Mutating a helical minibinder against a helix-turn-helix transcriptional regulator

The surface covered by this 83-residue minibinder was formed largely by helices of its target, a helix-turn-helix transcriptional regulator. It offered leucines, alanines and a tryptophan for hydrophobic packing, mixed with arginines, glutamates and small polar residues.

Target sequence: MDAAVRAIALDRRRDILSLVATQELSAGAIAAHFDVTRPAISQHLSVLKDAGLVAERREGTRRLYSARPQGLAQLRAFLETFWDARLRRLQRAAEASERSTRHAIRRNRCRRPRDQDQRKT

Starting binder sequence: ESNEERLEKMRRLKREVIRLFIRYIRRRRKRGGGGPDEEELVLLIFLFILEIMEIMLSLEKIMARVERRREREERERRRRRRR

The two are predicted to dock like this:
Amino acid sequence: MDAAVRAIALDRRRDILSLVATQELSAGAIAAHFDVTRPAISQHLSVLKDAGLVAERREGTRRLYSARPQGLAQLRAFLETFWDARLRRLQRAAEASERSTRHAIRRNRCRRPRDQDQRKT
Amino acid sequence: ESNEERLEKMRRLKREVIRLFIRYIRRRRKRGGGGPDEEELVLLIFLFILEIMEIMLSLEKIMARVERRREREERERRRRRRR
């Protein structure tokens, strides 16, 4: 899973995933889309494939790449685990700081704007 | 829960996290600072959360595109079998 996180930390690899999310493409077609060399794209695809985020399928003499749904779902589940723990830590730290400065806040009369939206009836 | 609902929840949460951090920084600047270890920990956690949120937003968008493609392909396959 660490390899998957490192794989998508780079903007170019996320762009490649977005491109092959809707279609299967050869390394050459992907390279042409981004106007970069085929070896550069092949290196990114190798990283993404080893991380389980893209699938490779042979069609005759060509290799076609597409986003791999199972790998993406596994990465999402892993990140969601870290996300919950980190958010709670941030909330506790923010609440501790706010308790120290709560009496510095005067005249907080902006509770919420008076909502005059049309009601659905 | 649909992909669009997850995306909206993530966008709202990102805006809330940013708003909380800005409020925290303004209050610490008015007070003249707090403990350096606590402030550094909060900043590191905030930066890490923002980076993870950006990656998760990108991932949700990518997964939504994959799902729509697969639904189109499955519908087309069913049509061809019934002919």

The binder's second helix made most of the initial contacts, reaching from target Trp83 past Leu72 to Thr22, while its first helix lay against target residues including Leu87 and Glu98. All structures and binding effects here are model predictions, and experiments might show something different. Each step was made on, and compared with, the best design so far, called the working design.

Step 1. The I49W and R65L variant, set against the starting design, was predicted to be an equivalent binder. Binder Trp49 packed against target Trp83 and Arg86 just as isoleucine had, so its larger ring found no new partner. Binder Leu65 gave up arginine's hydrogen bond to the backbone of target Ser18 but rested against Ser18, Ala21 and Thr22, perhaps an even trade. Neither mutation was kept.

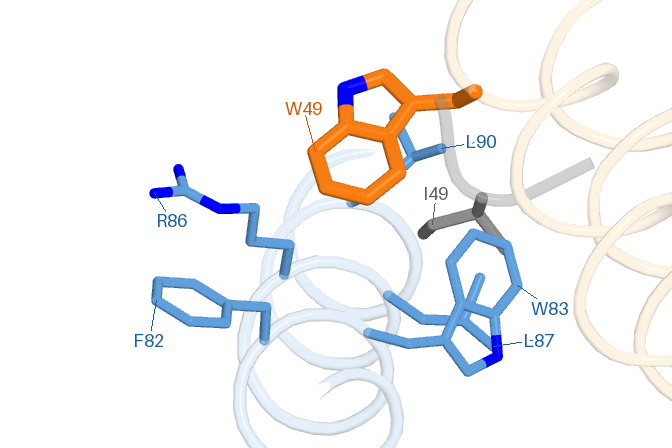
I49W beside target Trp83 and Arg86, with the old side chain in gray, the new one in orange and target residues in blue. Here and below, any dashes link polar atoms that lie close in one sampled model; a bond that most other predictions lack is treated as absent in the text.

Step 2. What R6Q, I55F and R69L did, basically, was leave predicted binding as it was. Binder Gln6 removed a positive charge near target Arg76, along with most of the packing there. Binder Phe55 reached beyond target Ile8 to Arg14 and Leu17, while binder Leu69 lost touch with target Thr22. The binder also sat differently on the target, making individual effects hard to separate. The working design was unchanged.

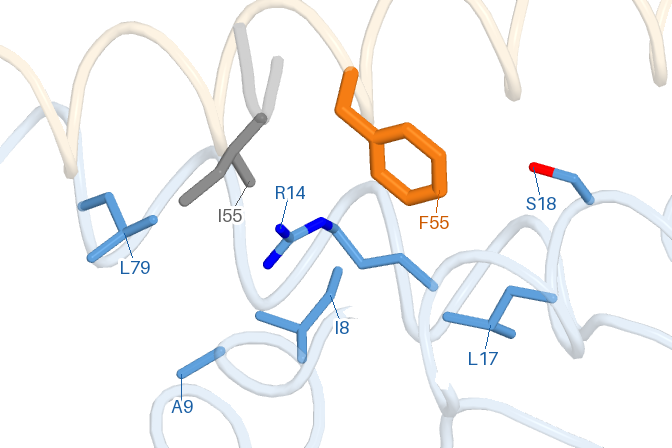
I55F among target Ile8, Arg14 and Leu17.

Step 3. Variant R6P, R31L and I62F, modelled against the target, showed a large loss in affinity. No reliable bound arrangement emerged, so any explanation is tentative. Binder Arg6 had leaned on target Arg76, and proline may have disturbed its helix. Binder Ile62 had fitted against target Leu17 and Ser18, where phenylalanine may have been too bulky. Binder Arg31 had only grazed the target. All three mutations were dropped.

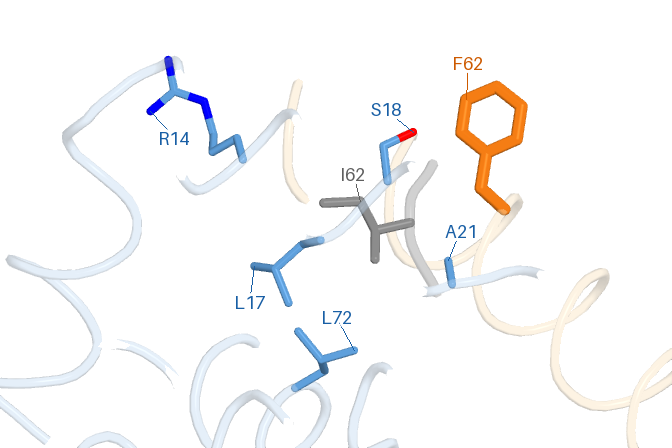
I62F, laid onto the earlier design's pose, near target Leu17, Ser18 and Leu72.

Step 4. With E38Q, predicted binding held steady versus the working design. Neither glutamate nor glutamine at binder position 38 made a lasting target contact, which may explain why removing the charge mattered little. Elsewhere, binder Arg27 and Ile49 lost some packing without evident cost. The mutation was not retained.

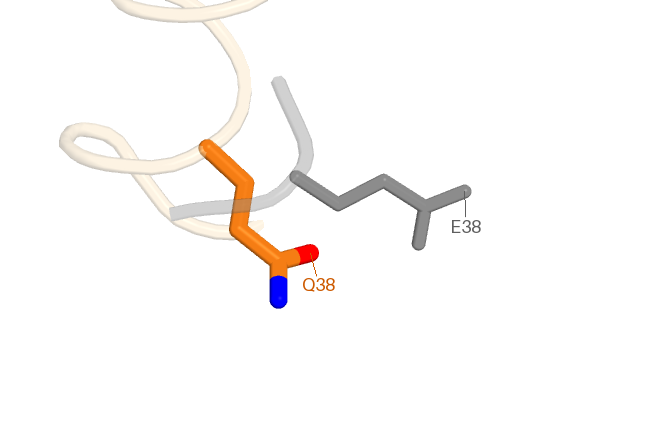
E38Q, with the old binder laid onto the new pose and no target residue near enough to draw.

Step 5. The L13Y and R72Q variant was an equivalent binder to the working design in the predictions. Binder Leu13 had touched target Trp83 and Leu87, whereas tyrosine kept only Trp83. Binder Gln72 lost a marginal contact with target Thr22, and binder Arg27 slipped off target Thr101. An aromatic ring at position 13 offered no apparent advantage, and both mutations were left behind.

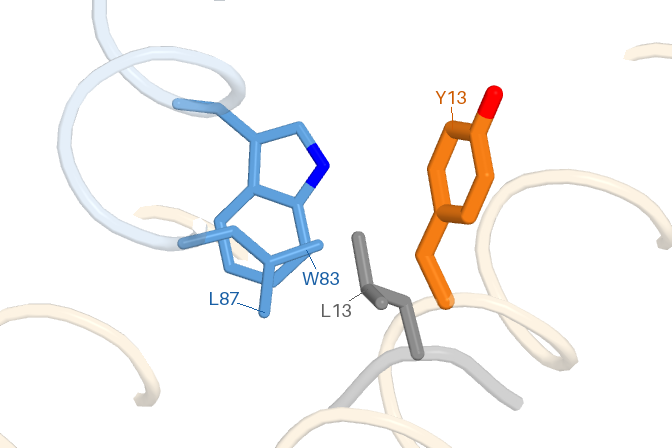
L13Y next to target Trp83 and Leu87.

Step 6. What I62L did was reduce predicted binding. Binder Ile62 had nestled against target Leu17 and Ser18, but the variant could not be placed with confidence. Leucine is the same size as isoleucine and branches one carbon farther from the backbone, so this site seemed sensitive to shape as well as hydrophobicity. Isoleucine stayed.

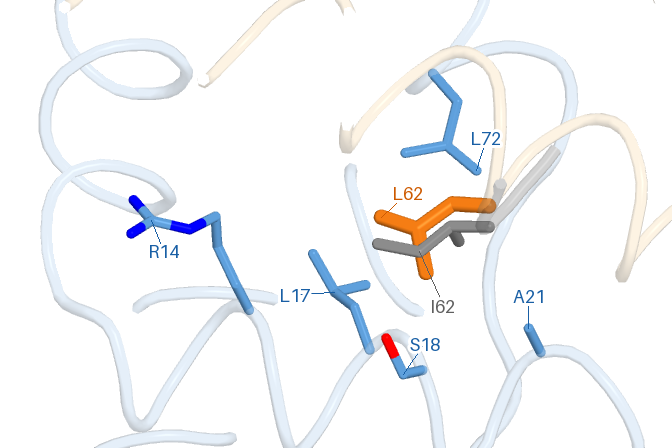
I62L with target Leu17, Ser18, Ala21 and Leu72.

Step 7. For variant R6Q, L13F and R65A, the computed result was a loss in affinity. Binder Gln6 again only brushed target Arg76. Binder Phe13 left target Trp83 and lay against Leu87, Leu90 and Gln91. Binder Ala65 lacked arginine's hydrogen bond to target Ser18 and scarcely reached Ala21 and Thr22. Any of these losses could have contributed, and the set was discarded.

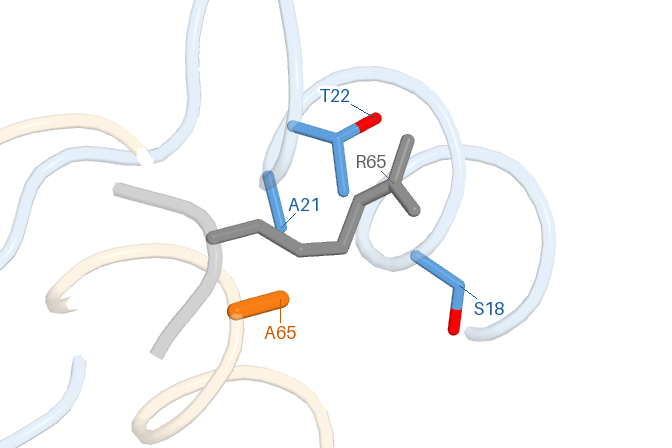
R65A opposite target Ser18, Ala21 and Thr22.

Step 8. With I55Y, predicted binding deteriorated versus the working design. Binder Ile55 had packed against target Ile8. Tyrosine instead lay on target Arg14 and hydrogen-bonded to its backbone and to Ser18, with the binder in a different pose. Polar groups must shed water to pair up, so the new bonds may not have repaid the loss of the original fit. The mutation was rejected.

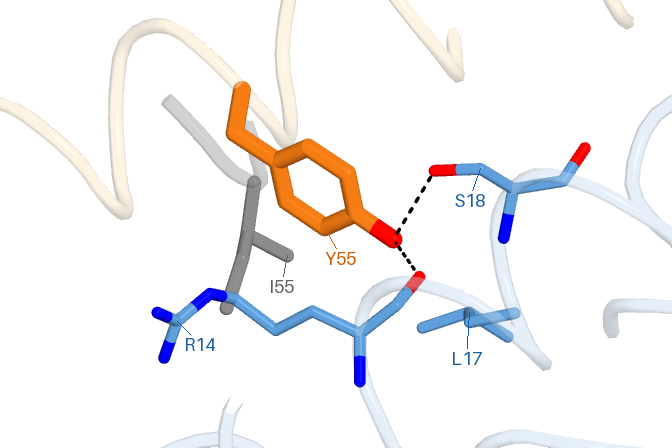
I55Y near target Arg14, Leu17 and Ser18, with the old binder laid onto the new pose.

Step 9. The R27N, R65H and V66Y variant, set against the working design, was predicted to be a weaker binder. It replaced three interacting binder residues: Arg27, salt-bridged to target Glu98; Arg65, hydrogen-bonded to target Ser18; and Val66, seated on target Ala21 and Pro69. Without a dependable structure for the new complex, the loss could not be traced to any one of them. None of the mutations was kept.

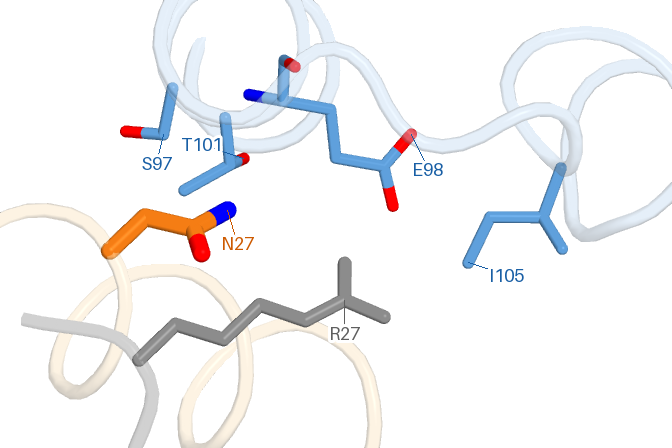
R27N alongside target Ser97, Glu98 and Thr101.

Step 10. What L13R did, basically, was boost predicted binding. Binder Leu13 had made hydrophobic contact with target Trp83 and Leu87, while arginine formed salt bridges with target Glu80 and Asp84. Its long, positive side chain apparently suited the acidic residues bordering that hydrophobic patch, even though binder Arg27 lost its packing against target Thr101. L13R entered the working design.

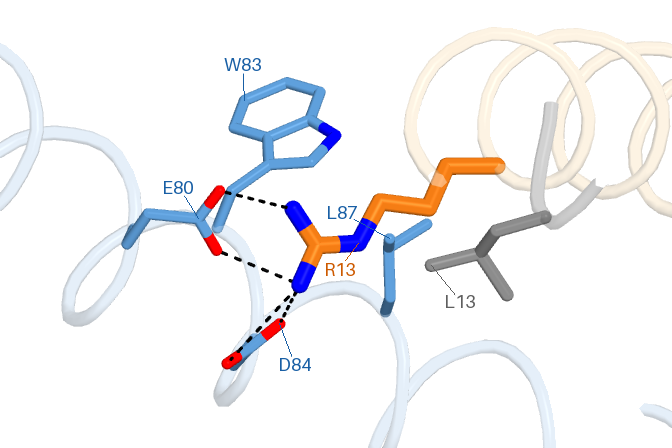
L13R with target Glu80, Trp83, Asp84 and Leu87.

Step 11. Variant V42I, I49L and R69W, modelled against the target, showed a gain in affinity. Binder Ile42 reached target Ala93, where valine had made no lasting contact. Binder Ile49 had by now touched only target Trp83, and leucine added Arg86, Leu87 and Leu90. Binder Trp69 gave up target Gln23 but kept Thr22 and hydrogen-bonded to its backbone. Binder Tyr24 and Phe48 also gained packing, on target Ser97 and Phe82 respectively. Fuller hydrophobic coverage was a plausible cause, though no mutation was tested alone. All three were carried forward.

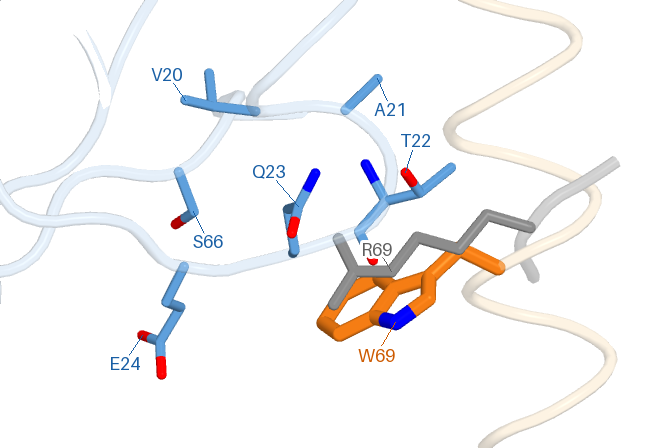
R69W beside target Ala21, Thr22 and Gln23.

Step 12. With M56V, predicted binding deteriorated sharply. Binder Met56 had stretched across target Leu79, Glu80 and Trp83, whereas the shorter valine reached only Leu79. Binder Leu49 also lost target Leu87 and Leu90, and binder Tyr24 lost target Ser97. Methionine's length and flexibility seemed to help seat the wider interface, and it remained in place.

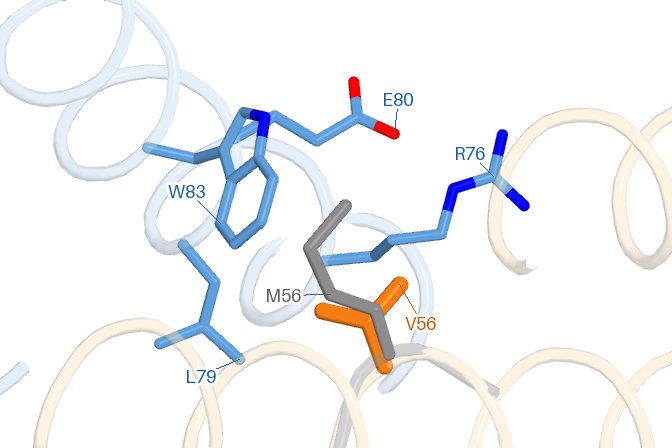
M56V facing target Leu79, Glu80 and Trp83.

Step 13. The I45M and I55L variant, set against the working design, was predicted to be a stronger binder. Binder Ile45 had touched only target Arg89, and methionine extended to Leu90 and Ala93. Binder position 55 moved from target Ala9 to Ile8 and Arg14. In the binder's first helix, Tyr24 gained a hydrogen bond to target Ser97, while Arg13 and Arg23 lost their salt bridges to target Glu80 and Glu98 respectively. Better packing may have outweighed those losses. Both mutations joined the working design.

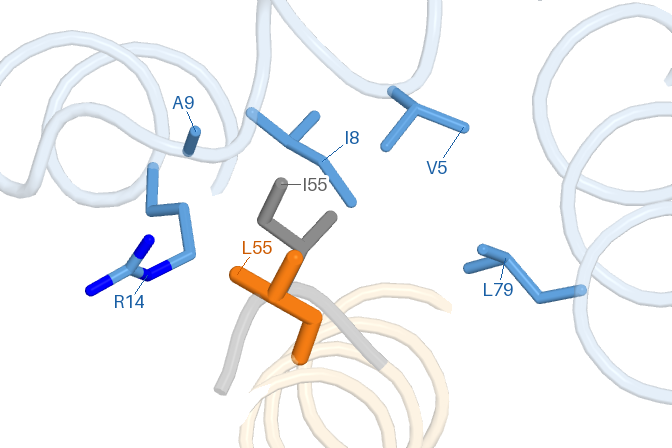
I55L among target Ile8, Ala9 and Arg14.

Step 14. What R31E, F48Y and L49E did was greatly reduce predicted binding. Binder Glu31 removed a like-charge pairing with target Arg102 but lost Ile105, and binder Tyr48 lost target Phe82. Binder Glu49 made a salt bridge with target Arg86 and a hydrogen bond to Trp83, yet surrendered leucine's packing against Trp83, Leu87 and Leu90. Putting a charge in this hydrophobic patch was probably costly, although its effect was not isolated. The set was dropped.

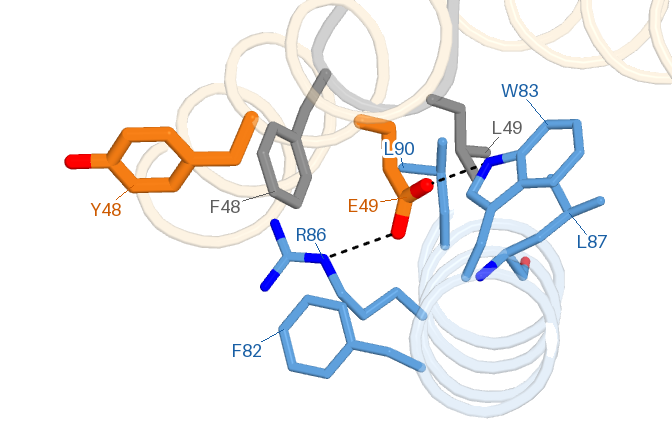
L49E and F48Y against target Phe82, Trp83, Arg86, Leu87 and Leu90.

Step 15. For variant E60Q, V66N and R82N, the computed result was a large loss in affinity. Neutral binder Gln60 could not keep the salt bridge to target Arg76. Binder Asn66 lost target Pro69 and hardly met Ala21, both of which valine had covered. Binder position 82 had no lasting contact before or after. The pose shifted, hydrogen bonds to target Ser97 were lost, and the working design stood.

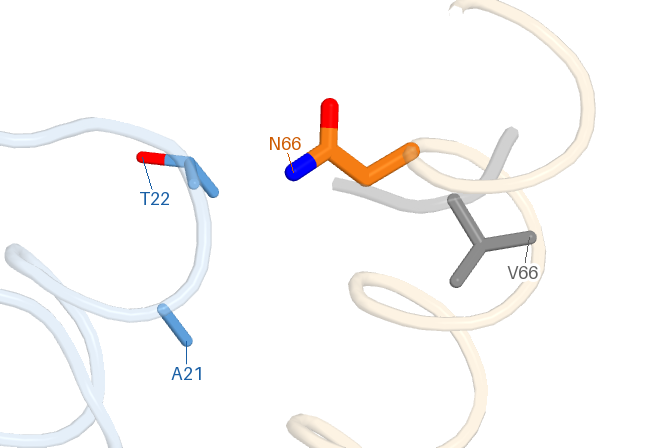
V66N near target Ala21 and Thr22, with the old binder laid onto the new pose.

Step 16. With only V66N and R82N, predicted binding again deteriorated sharply versus the working design. No trustworthy pose was found, but keeping binder Glu60 had not rescued the pair. Since binder Arg82 had not engaged the target, the likelier cause was polar asparagine replacing binder Val66 against nonpolar target Ala21 and Pro69. Neither mutation was retained.

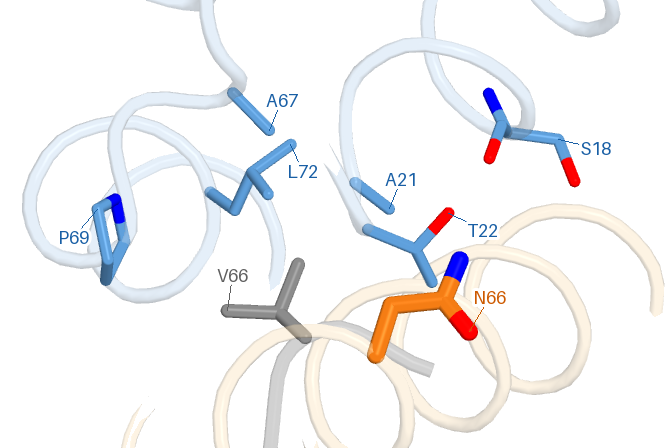
V66N, laid onto the earlier design's pose, with target Ala21, Pro69 and Leu72.

Step 17. The E38R and R81P variant was predicted to be a weaker binder than the working design. Binder Glu38, unengaged in step 4, now hydrogen-bonded to target Ser97. Arginine lost that contact, and binder Tyr24 and Arg28 also lost interactions with the same serine. Binder position 81 made no steady contact either way, though proline might have disrupted the helix end. Both mutations were discarded.

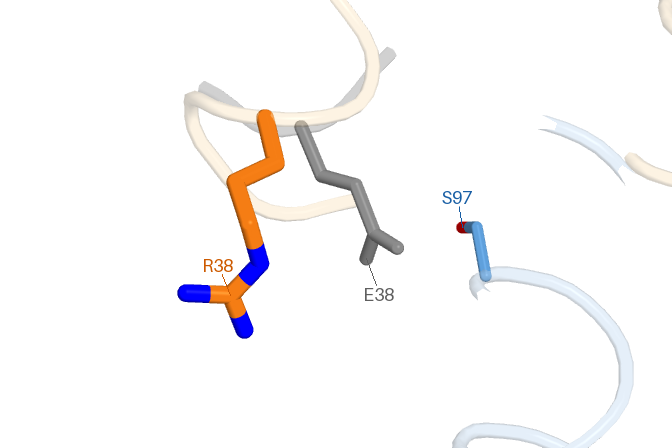
E38R beside target Ser97.

The best design overall was the one from step 13, carrying L13R, V42I, I45M, I49L, I55L and R69W. It was predicted to bind far better than the starting design, with a confidently modelled interface.

Final binder sequence: ESNEERLEKMRRRKREVIRLFIRYIRRRRKRGGGGPDEEELILLMFLFLLEIMELMLSLEKIMARVERWREREERERRRRRRR

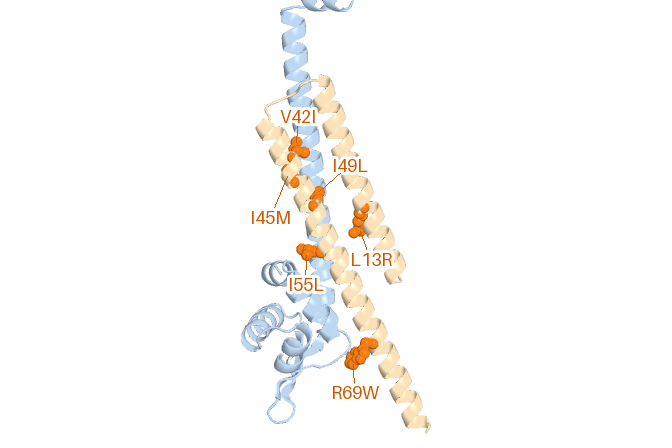
The whole final complex, with the target in pale blue, the binder in pale orange and side chains that differ from the start as orange spheres.

Against this target, the predictions favored a long, closely fitted hydrophobic face on the binder's second helix. Binder Ile42, Met45, Phe48 and Leu49 covered the target from Phe82 to Ala93, and binder Ile52, Met53 and the long Met56 gathered around target Trp83. Farther along, binder Leu55 met target Ile8, and binder Leu59 and Met63 lay on target Leu72. Binder positions 62 and 66 appeared to prefer their branched isoleucine and valine. Of the retained mutations, all but L13R were supported only as groups.

Around that face, the favored design paired binder Glu60 with target Arg76, binder Arg27 with target Glu98, and binder Tyr24, Arg28 and Glu38 with target Ser97. Binder Arg65 and Trp69 hydrogen-bonded to the target backbone at Ser18 and Thr22. Arginine was favored at binder position 13, although it finally rested on target Trp83 without its earlier salt bridges.

The predictions argued against valine at binder position 56, leucine at 62 and tyrosine at 55. With less certainty, they also disfavored a charge at 49, a polar residue at 66, a bulky ring at 62 and proline in either helix. New hydrogen bonds or salt bridges did not reliably improve predicted binding when they came at the expense of the second helix's hydrophobic packing.